# Shaping a helical minibinder against an RNA polymerase sigma factor

A tryptophan with a valine and a phenylalanine beside it marks one end of this site on an RNA polymerase sigma factor from Acidobacteriota. From there, a hydrophobic surface runs past a tyrosine toward a charged helix and an acidic tail.

Target sequence: MTVAIAVMDYAETDQRERLSHEQFERFYTRTMSRLRFYICRVASNEAIADDILQESYIRLLNAPPMTERERKSYLYRVATNLITDHWRAENRRQRWWGEWFRRATQVRSGGLDLGFDVWQLFALVSIRDRALLWLAYVEEADHQEIASTLHLREMSVKVLLHRARRRMEAVLRKHGFEESDG

Starting binder: MSERTLERLLQFARRRASRNSDDDEKADKIWKIILKAMIAVSMEDNDPNGYAWLKRAYEEFLEEQ

The predicted pose of the binder on its target:
Amino acid sequence: MTVAIAVMDYAETDQRERLSHEQFERFYTRTMSRLRFYICRVASNEAIADDILQESYIRLLNAPPMTERERKSYLYRVATNLITDHWRAENRRQRWWGEWFRRATQVRSGGLDLGFDVWQLFALVSIRDRALLWLAYVEEADHQEIASTLHLREMSVKVLLHRARRRMEAVLRKHGFEESDG
Amino acid sequence: MSERTLERLLQFARRRASRNSDDDEKADKIWKIILKAMIAVSMEDNDPNGYAWLKRAYEEFLEEQ
């Protein structure tokens, strides 16, 4: 048996069902790495990723029966809520403590990702912009799914996504990722 | 492979993005390539299926031009 067989199309199963332990294990195995990567990059904080990841799956296990597609959307919705909650709590804590560090550290992305500028650049746009770009272009969610996941009005998604693209494009241009036709 | 491939893919996508087309379908294709190239470069040792998907999507995009 190959990995290709194990990745076989669950996407078109429209049955609403609770997961058996075996079905959950397969779903977890298929989704965990990418969700963890989403959390790491959107939150720009690897230290919280495993906690948010674990909590997301615990909430999925306690959720009502749903289709495979709904499970993925729910999973990302929960994870994004947890990222946002963490960011809000961190901002409150760091506003109290962070004035002491703010001038000394220059508030730039740091850590093990410093050797690869792409993710530092991704971190230069807001958490909402990062989530918009990832959900639209990595997860290929439609605008209704994005709106539900990010607690946005569906009619706003097109404009917000356009703005997110333009802000990320400006970041890339500033860091030499666009060549002239020279 | 990772950094050189990322730069080549981003160069291609960057030229398309700099035209800033009103065509949302074009923008979606370009930005799918950009984001997934970033992922593939970062996770080439950890997610070979993601890399294979990116390579196929990129080749299909090139063929449509």

All structures and outcomes here were computed, and none was confirmed by experiment. Each trial began from the best design so far.

## The hydrophobic surface and its edges

Trial 1 made Ala17→Lys + Met38→Leu + Ser42→Tyr, and the predicted effect was negative. On binder helix 2, Met38 had rested against target Val118 and Trp119, while Ser42 hydrogen-bonded to that tryptophan. The variant could not be placed reliably, so disruption of this patch was only a possible explanation.

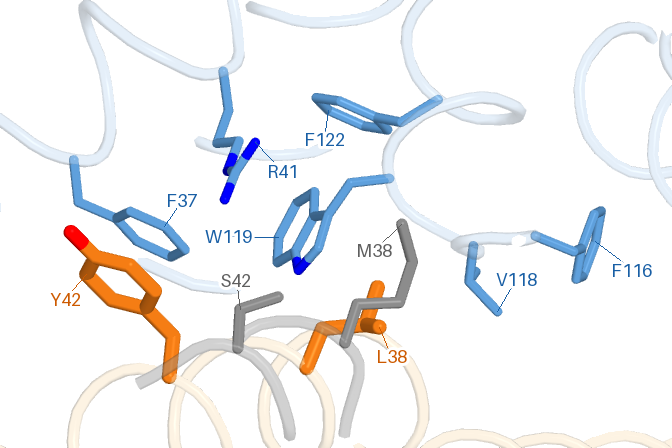
Met38→Leu and Ser42→Tyr near target Val118, Trp119 and Phe122, with old side chains gray, new ones orange and target residues blue. Dashes in these pictures mark polar contacts in a single prediction; only those that persist from model to model count as bonds in the text.

Trial 2, Ser18→Arg, left the modelled interaction about the same. The helix 1 serine had grazed target Glu169 and Arg173, and arginine found no lasting partner. The binder shifted and shed some hydrophobic contacts, and the mutation was not kept.

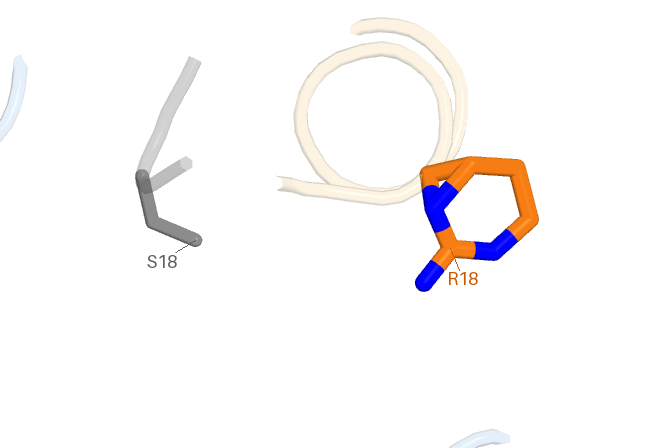
Ser18→Arg, with the old binder laid onto the new pose.

In trial 3, Ile39→Val + Val41→Leu + Ser42→Asp gave a better predicted binder, which became the best design so far. Binder Asp42 preserved the hydrogen bond to target Trp119 and added a salt bridge to target Arg41. As the pose shifted, the smaller Val39 stayed on target Trp119, Trp134 and Val138 but left target Phe37. Binder position 41 had no stable contact either way. The new charge pair plausibly helped, though it was not tested alone.

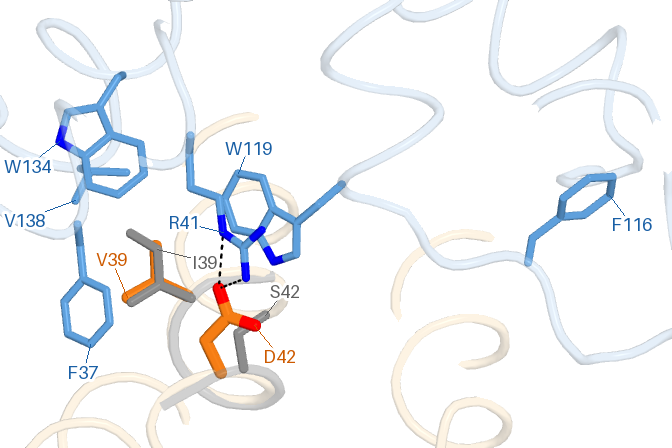
Ile39→Val and Ser42→Asp among target Phe37, Arg41, Trp119, Trp134 and Val138.

Trial 4 combined Glu3→Arg + Arg15→Phe + Asp24→Gly + Asp28→Thr, with a neutral predicted effect, and was set aside. Gly24 gave up salt bridges to target Lys158 and Arg165. Thr28 still touched target Tyr137 but lost the hydrogen bond to it and a salt bridge to Arg165. Neither new helix 1 residue engaged the target. These polar links therefore looked dispensable, perhaps because water competes for exposed charges.

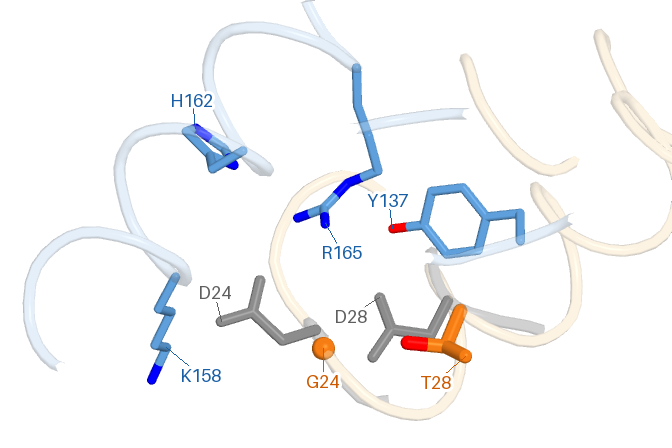
Asp28→Thr and Asp24→Gly beside target Tyr137, Lys158 and Arg165.

With Glu7→Arg + Phe12→Arg + Leu35→Met in trial 5, the modelled interaction got stronger, and all three were carried forward. Binder Leu35, in the middle of helix 2, had touched target Tyr137 and Val138. The longer, more flexible methionine also reached Phe122, Leu133 and Trp134. Better filling of this hollow was a likely contributor, although binder Arg14 also gained a salt bridge to target Glu169. Arg7 only brushed the target, and Arg12 made no persistent contact.

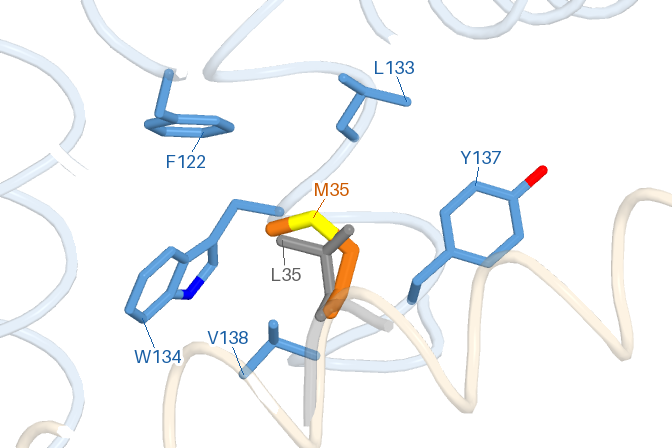
Leu35→Met amid target Phe122, Leu133, Trp134, Tyr137 and Val138.

## Helix 1 and the target's tail

Trial 6, Leu6→Arg + Gln11→Lys + Asp24→Asn, produced a far poorer predicted binder with no dependable pose. Binder Gln11 had lain against target Phe177 and hydrogen-bonded to its backbone, whereas Leu6 had no regular partner. Since losing the Asp24 salt bridges was tolerated in trial 4, suspicion fell on the extra positive charges in an already arginine-rich helix 1.

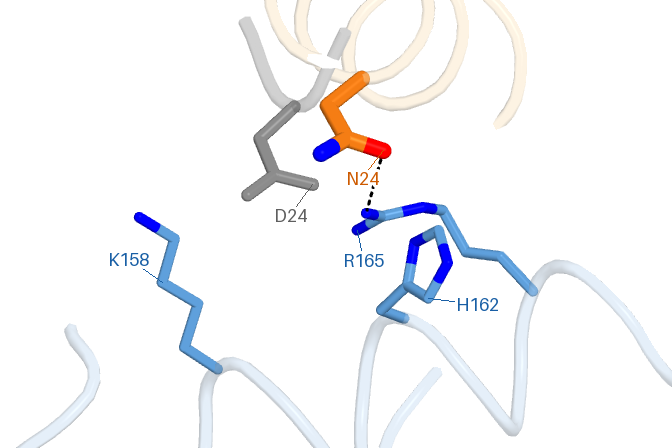
Asp24→Asn near target Lys158, His162 and Arg165.

Trial 7 made Arg14→Ala alone. The predicted effect was positive, and the mutation was kept. The arginine had paired with target Glu169 but also sat near the like-charged Arg173. Alanine touched target Glu178 instead, while Glu169 gained a contact with binder Ala17 and a hydrogen bond from binder Trp31. Relief from repulsion and crowding apparently outweighed the lost salt bridge.

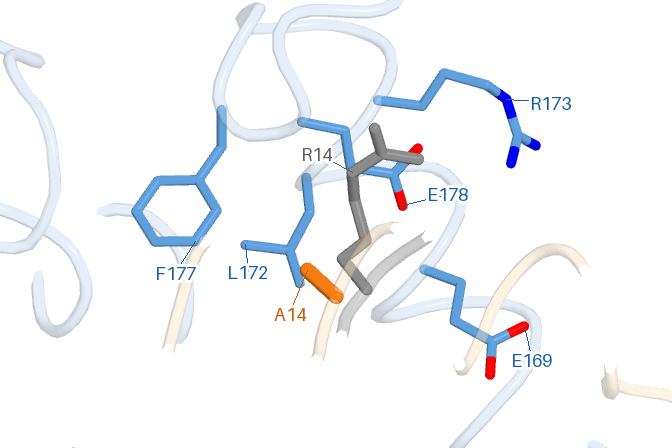
Arg14→Ala beside target Glu169, Leu172, Arg173 and Glu178.

## Beside target Trp119

In trial 8, Arg15→Lys + Lys32→Val + Met38→Glu weakened the modelled interaction. Val32 could not reproduce the lysine's salt bridge to target Glu140, and Lys15 touched target Phe177 in place of Glu178. Glu38 stayed against target Val118 and Trp119 but lost Phe122. Putting a carboxylate in this greasy patch was probably costly, despite its hydrogen bond to the Trp119 backbone.

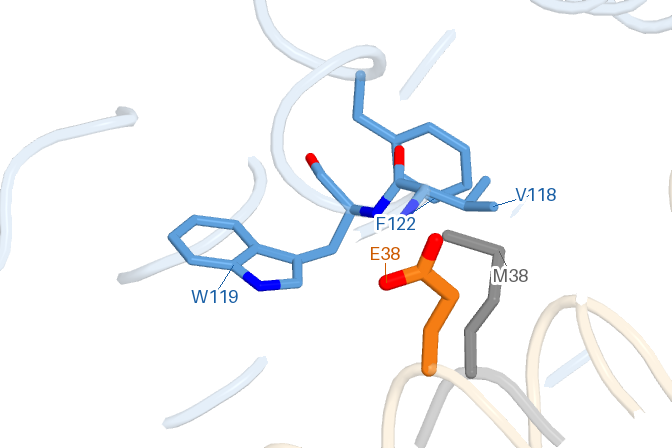
Met38→Glu against target Val118, Trp119 and Phe122.

Trial 9 tested Met38→Ile, and the predicted effect was strongly negative. Isoleucine also held target Val118 and Trp119, but the Phe122 contact and the backbone hydrogen bond to Trp119 disappeared. Hydrophobicity alone was therefore insufficient. The position seemed to need methionine's unbranched reach.

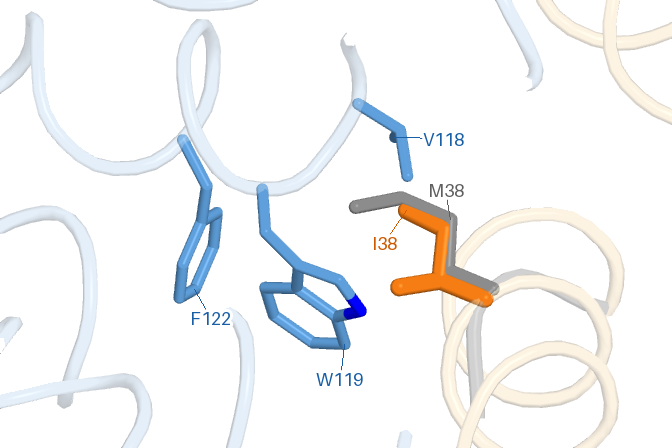
Met38→Ile against target Val118, Trp119 and Phe122.

## The charged rim and the centre

Trial 10 introduced Ala14→Glu + Ser18→Gly + Ser21→Ile + Lys32→Arg, giving a poorer predicted binder. Glu14 brought a charge against hydrophobic target Val118 and Leu172. Gly18 exchanged serine's hydrogen bond with target Glu178 for a backbone bond to Arg173. Arg32 kept the salt bridge to target Glu140, and Ile21 remained peripheral. A partly buried acid or a helix-loosening glycine could have explained the decline.

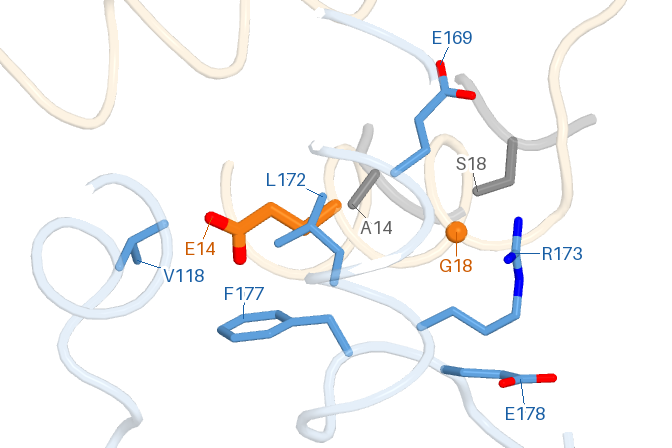
Ala14→Glu and Ser18→Gly near target Val118, Leu172, Arg173 and Glu178.

After Gln11→Arg + Arg15→Thr + Ser21→Arg + Asp42→Ala in trial 11, the modelled interaction was essentially unchanged, and nothing was retained. Arg11 lay on target Phe177 and Glu179, and Thr15 hydrogen-bonded to the Glu179 backbone. In the binder's loop, Arg21 paired with target Glu169 but approached the positive Arg166 and Arg173. Ala42 forfeited the salt bridge to target Arg41. Gains and losses may have cancelled.

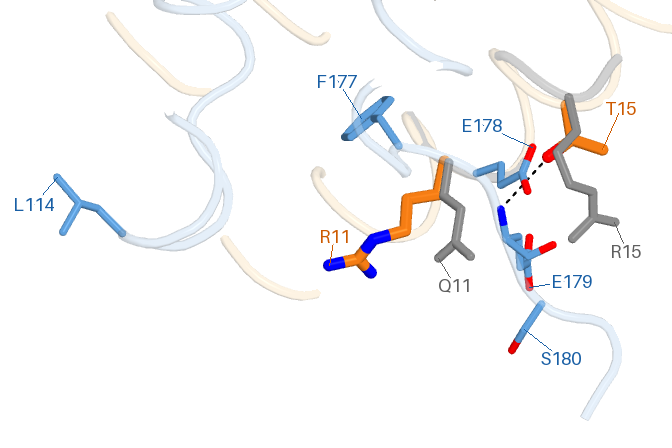
Gln11→Arg and Arg15→Thr along target Phe177, Glu178 and Glu179.

Trial 12, Trp31→Asp + Lys32→Trp + Lys36→Tyr, made the modelled interaction much weaker, with no trustworthy placement. Binder Trp31 had spanned target Leu133, Tyr137, Arg165, Met168 and Glu169, and both lysines had paired with target Glu140. A small acid could hardly cover the same surface as an indole ring, but that loss could not be separated from the loss of the lysines.

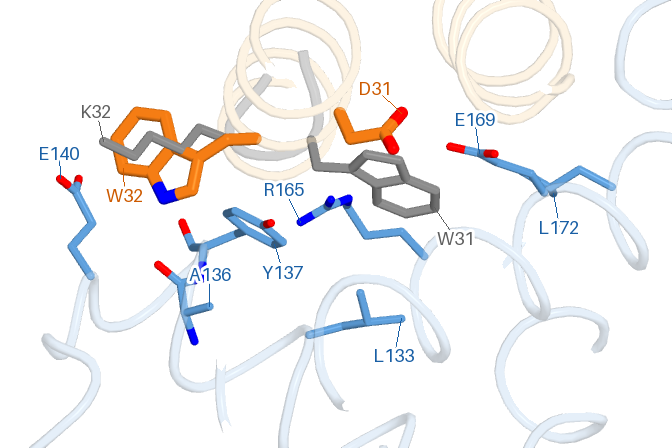
Trp31→Asp and Lys32→Trp laid onto the earlier design's pose, near target Leu133, Tyr137, Glu140 and Arg165.

Trial 13 brought Gln11→Arg + Arg15→Thr + Asp22→Glu + Tyr58→Phe, and a positive predicted effect made it the best design so far. Where Gln11 had hydrogen-bonded to target Glu179, Arg11 bonded to the backbone of target Gly176 and leaned on Phe177. Thr15 again found the Glu179 backbone. Glu22 dropped the loop's salt bridge to target Arg166, and Phe58 on helix 3 stayed out of the interface. The first two mutations had also appeared in the neutral trial 11, so any benefit from them seemed to depend on their company, perhaps on keeping binder Asp42.

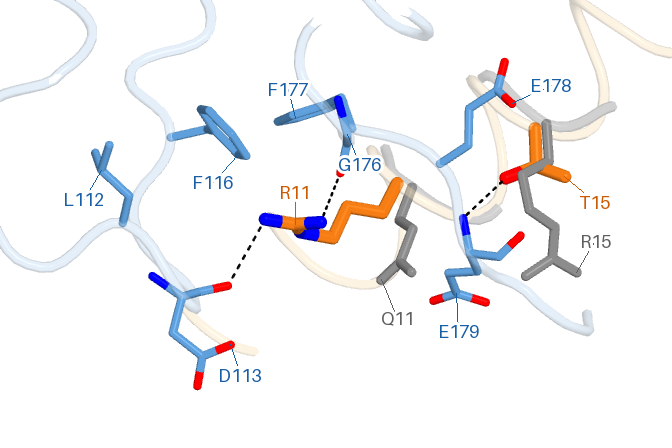
Gln11→Arg and Arg15→Thr beside target Gly176, Phe177 and Glu179.

## Along both contact helices

For Leu10→Phe + Ala27→Ile + Lys32→Asn in trial 14, the predicted effect was sharply negative. Binder Leu10 had nestled against target Val118 and Phe177, Ala27 had sat on target Arg165, and Lys32 had paired with target Glu140. Added bulk at two close contacts and a missing charge were plausible causes, but the variant's pose was too uncertain to tell.

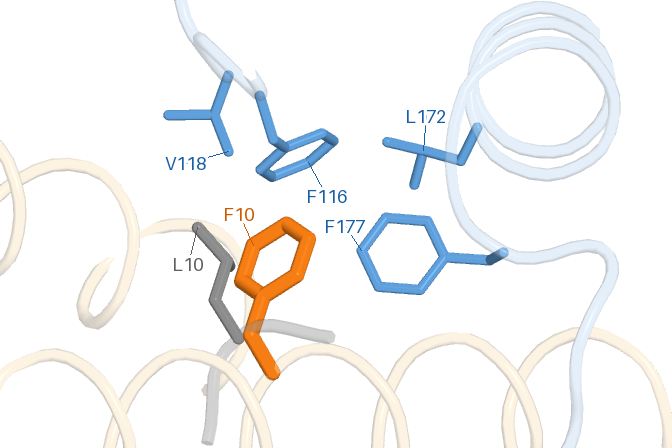
Leu10→Phe among target Phe116, Val118, Leu172 and Phe177.

Trial 15, Arg8→Gln + Lys36→Gln + Met38→Leu + Val39→Ile, yielded a much poorer predicted binder. Leu38 missed target Phe122, as glutamate and isoleucine had, and Ile39 lost target Trp119. Gln36 traded the salt bridge with target Glu140 for a hydrogen bond to the Tyr137 backbone, while binder position 8 was hardly involved. The result fitted a need for methionine at 38 without isolating it.

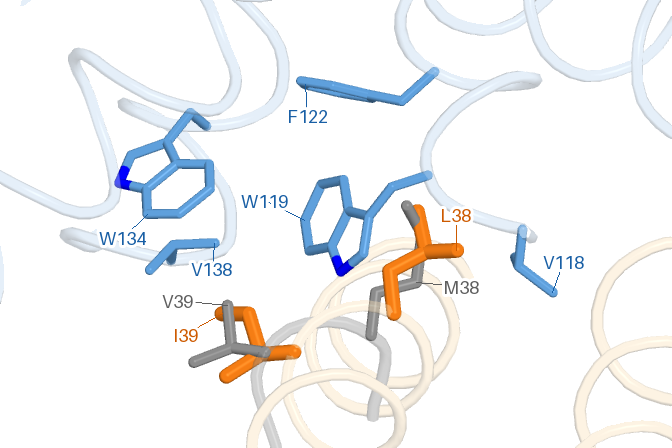
Met38→Leu and Val39→Ile against target Trp119, Phe122, Trp134 and Val138.

In trial 16, Ser18→Leu + Arg19→Leu + Asp42→Phe greatly weakened the modelled interaction. Phe42 touched target Phe37 and Trp119 but could not form the salt bridge to target Arg41. Leu18 replaced a hydrogen bond with nonpolar contact against the charged target Glu169, Arg173 and Glu178, and Leu19 found no partner. The added hydrophobic bulk seemed ill suited to these polar edges.

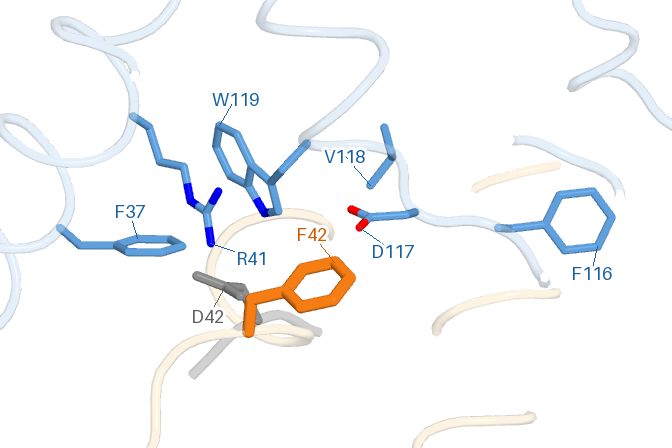
Asp42→Phe near target Phe37, Arg41 and Trp119.

Trial 17 made Ser18→Ile + Ala27→Val + Lys36→Pro, with a negative predicted effect. Ile18 lost the hydrogen bond to target Glu178, and Val27 only skimmed target Arg165 and Glu169. Target Glu140 lost its salt bridges to both binder positions 32 and 36. Proline, which lacks a backbone amide hydrogen, may also have distorted helix 2.

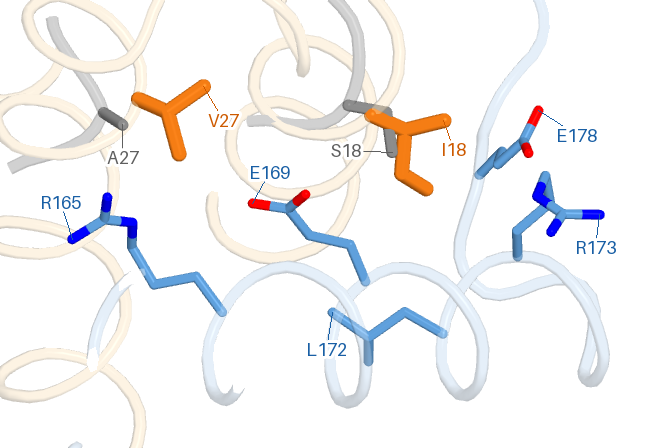
Ser18→Ile and Ala27→Val near target Arg165, Glu169, Arg173 and Glu178.

## The interface as a whole

The best design overall came from trial 13 and also carried the mutations of trials 3, 5 and 7. It was a far better predicted binder than the start, with a confidently modelled interface.

Final binder: MSERTLRRLLRRAATRASRNSEDDEKADKIWKIIMKAMVALDMEDNDPNGYAWLKRAFEEFLEEQ

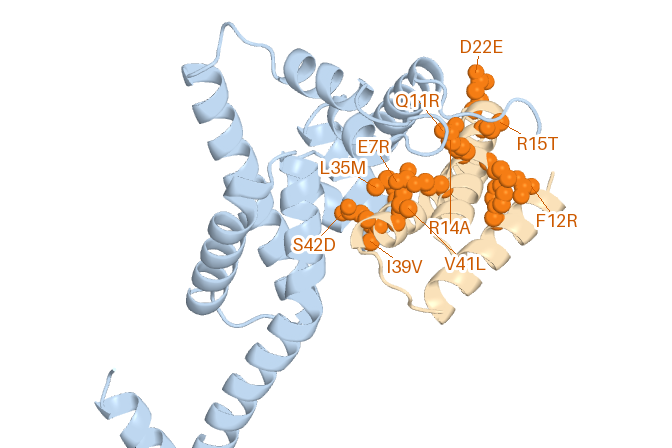
The final complex, with the target pale blue, the binder pale orange and side chains that differ from the start as orange spheres.

The predictions favored a hydrophobic stripe on binder helix 2: a broad Trp31, flexible methionines at 35 and 38 reaching target Phe122, and a compact Val39. Around it they favored complementary charges, with binder Lys32 and Lys36 facing target Glu140 and binder Asp42 facing target Arg41. The binder's acids at 24 and 28 appeared more negotiable.

On helix 1, the favored pattern was Leu10, a small uncharged residue at 14, and hydrogen-bonding side chains at 11, 15 and 18 along the target's tail. The clearest things to avoid, each isolated by a single mutation, were isoleucine at 38 and arginine at 14. Combined mutations also argued, less firmly, against acids in the hydrophobic patch, extra bulk at 10 and 27, large greasy residues at 18 and 42, and proline within helix 2.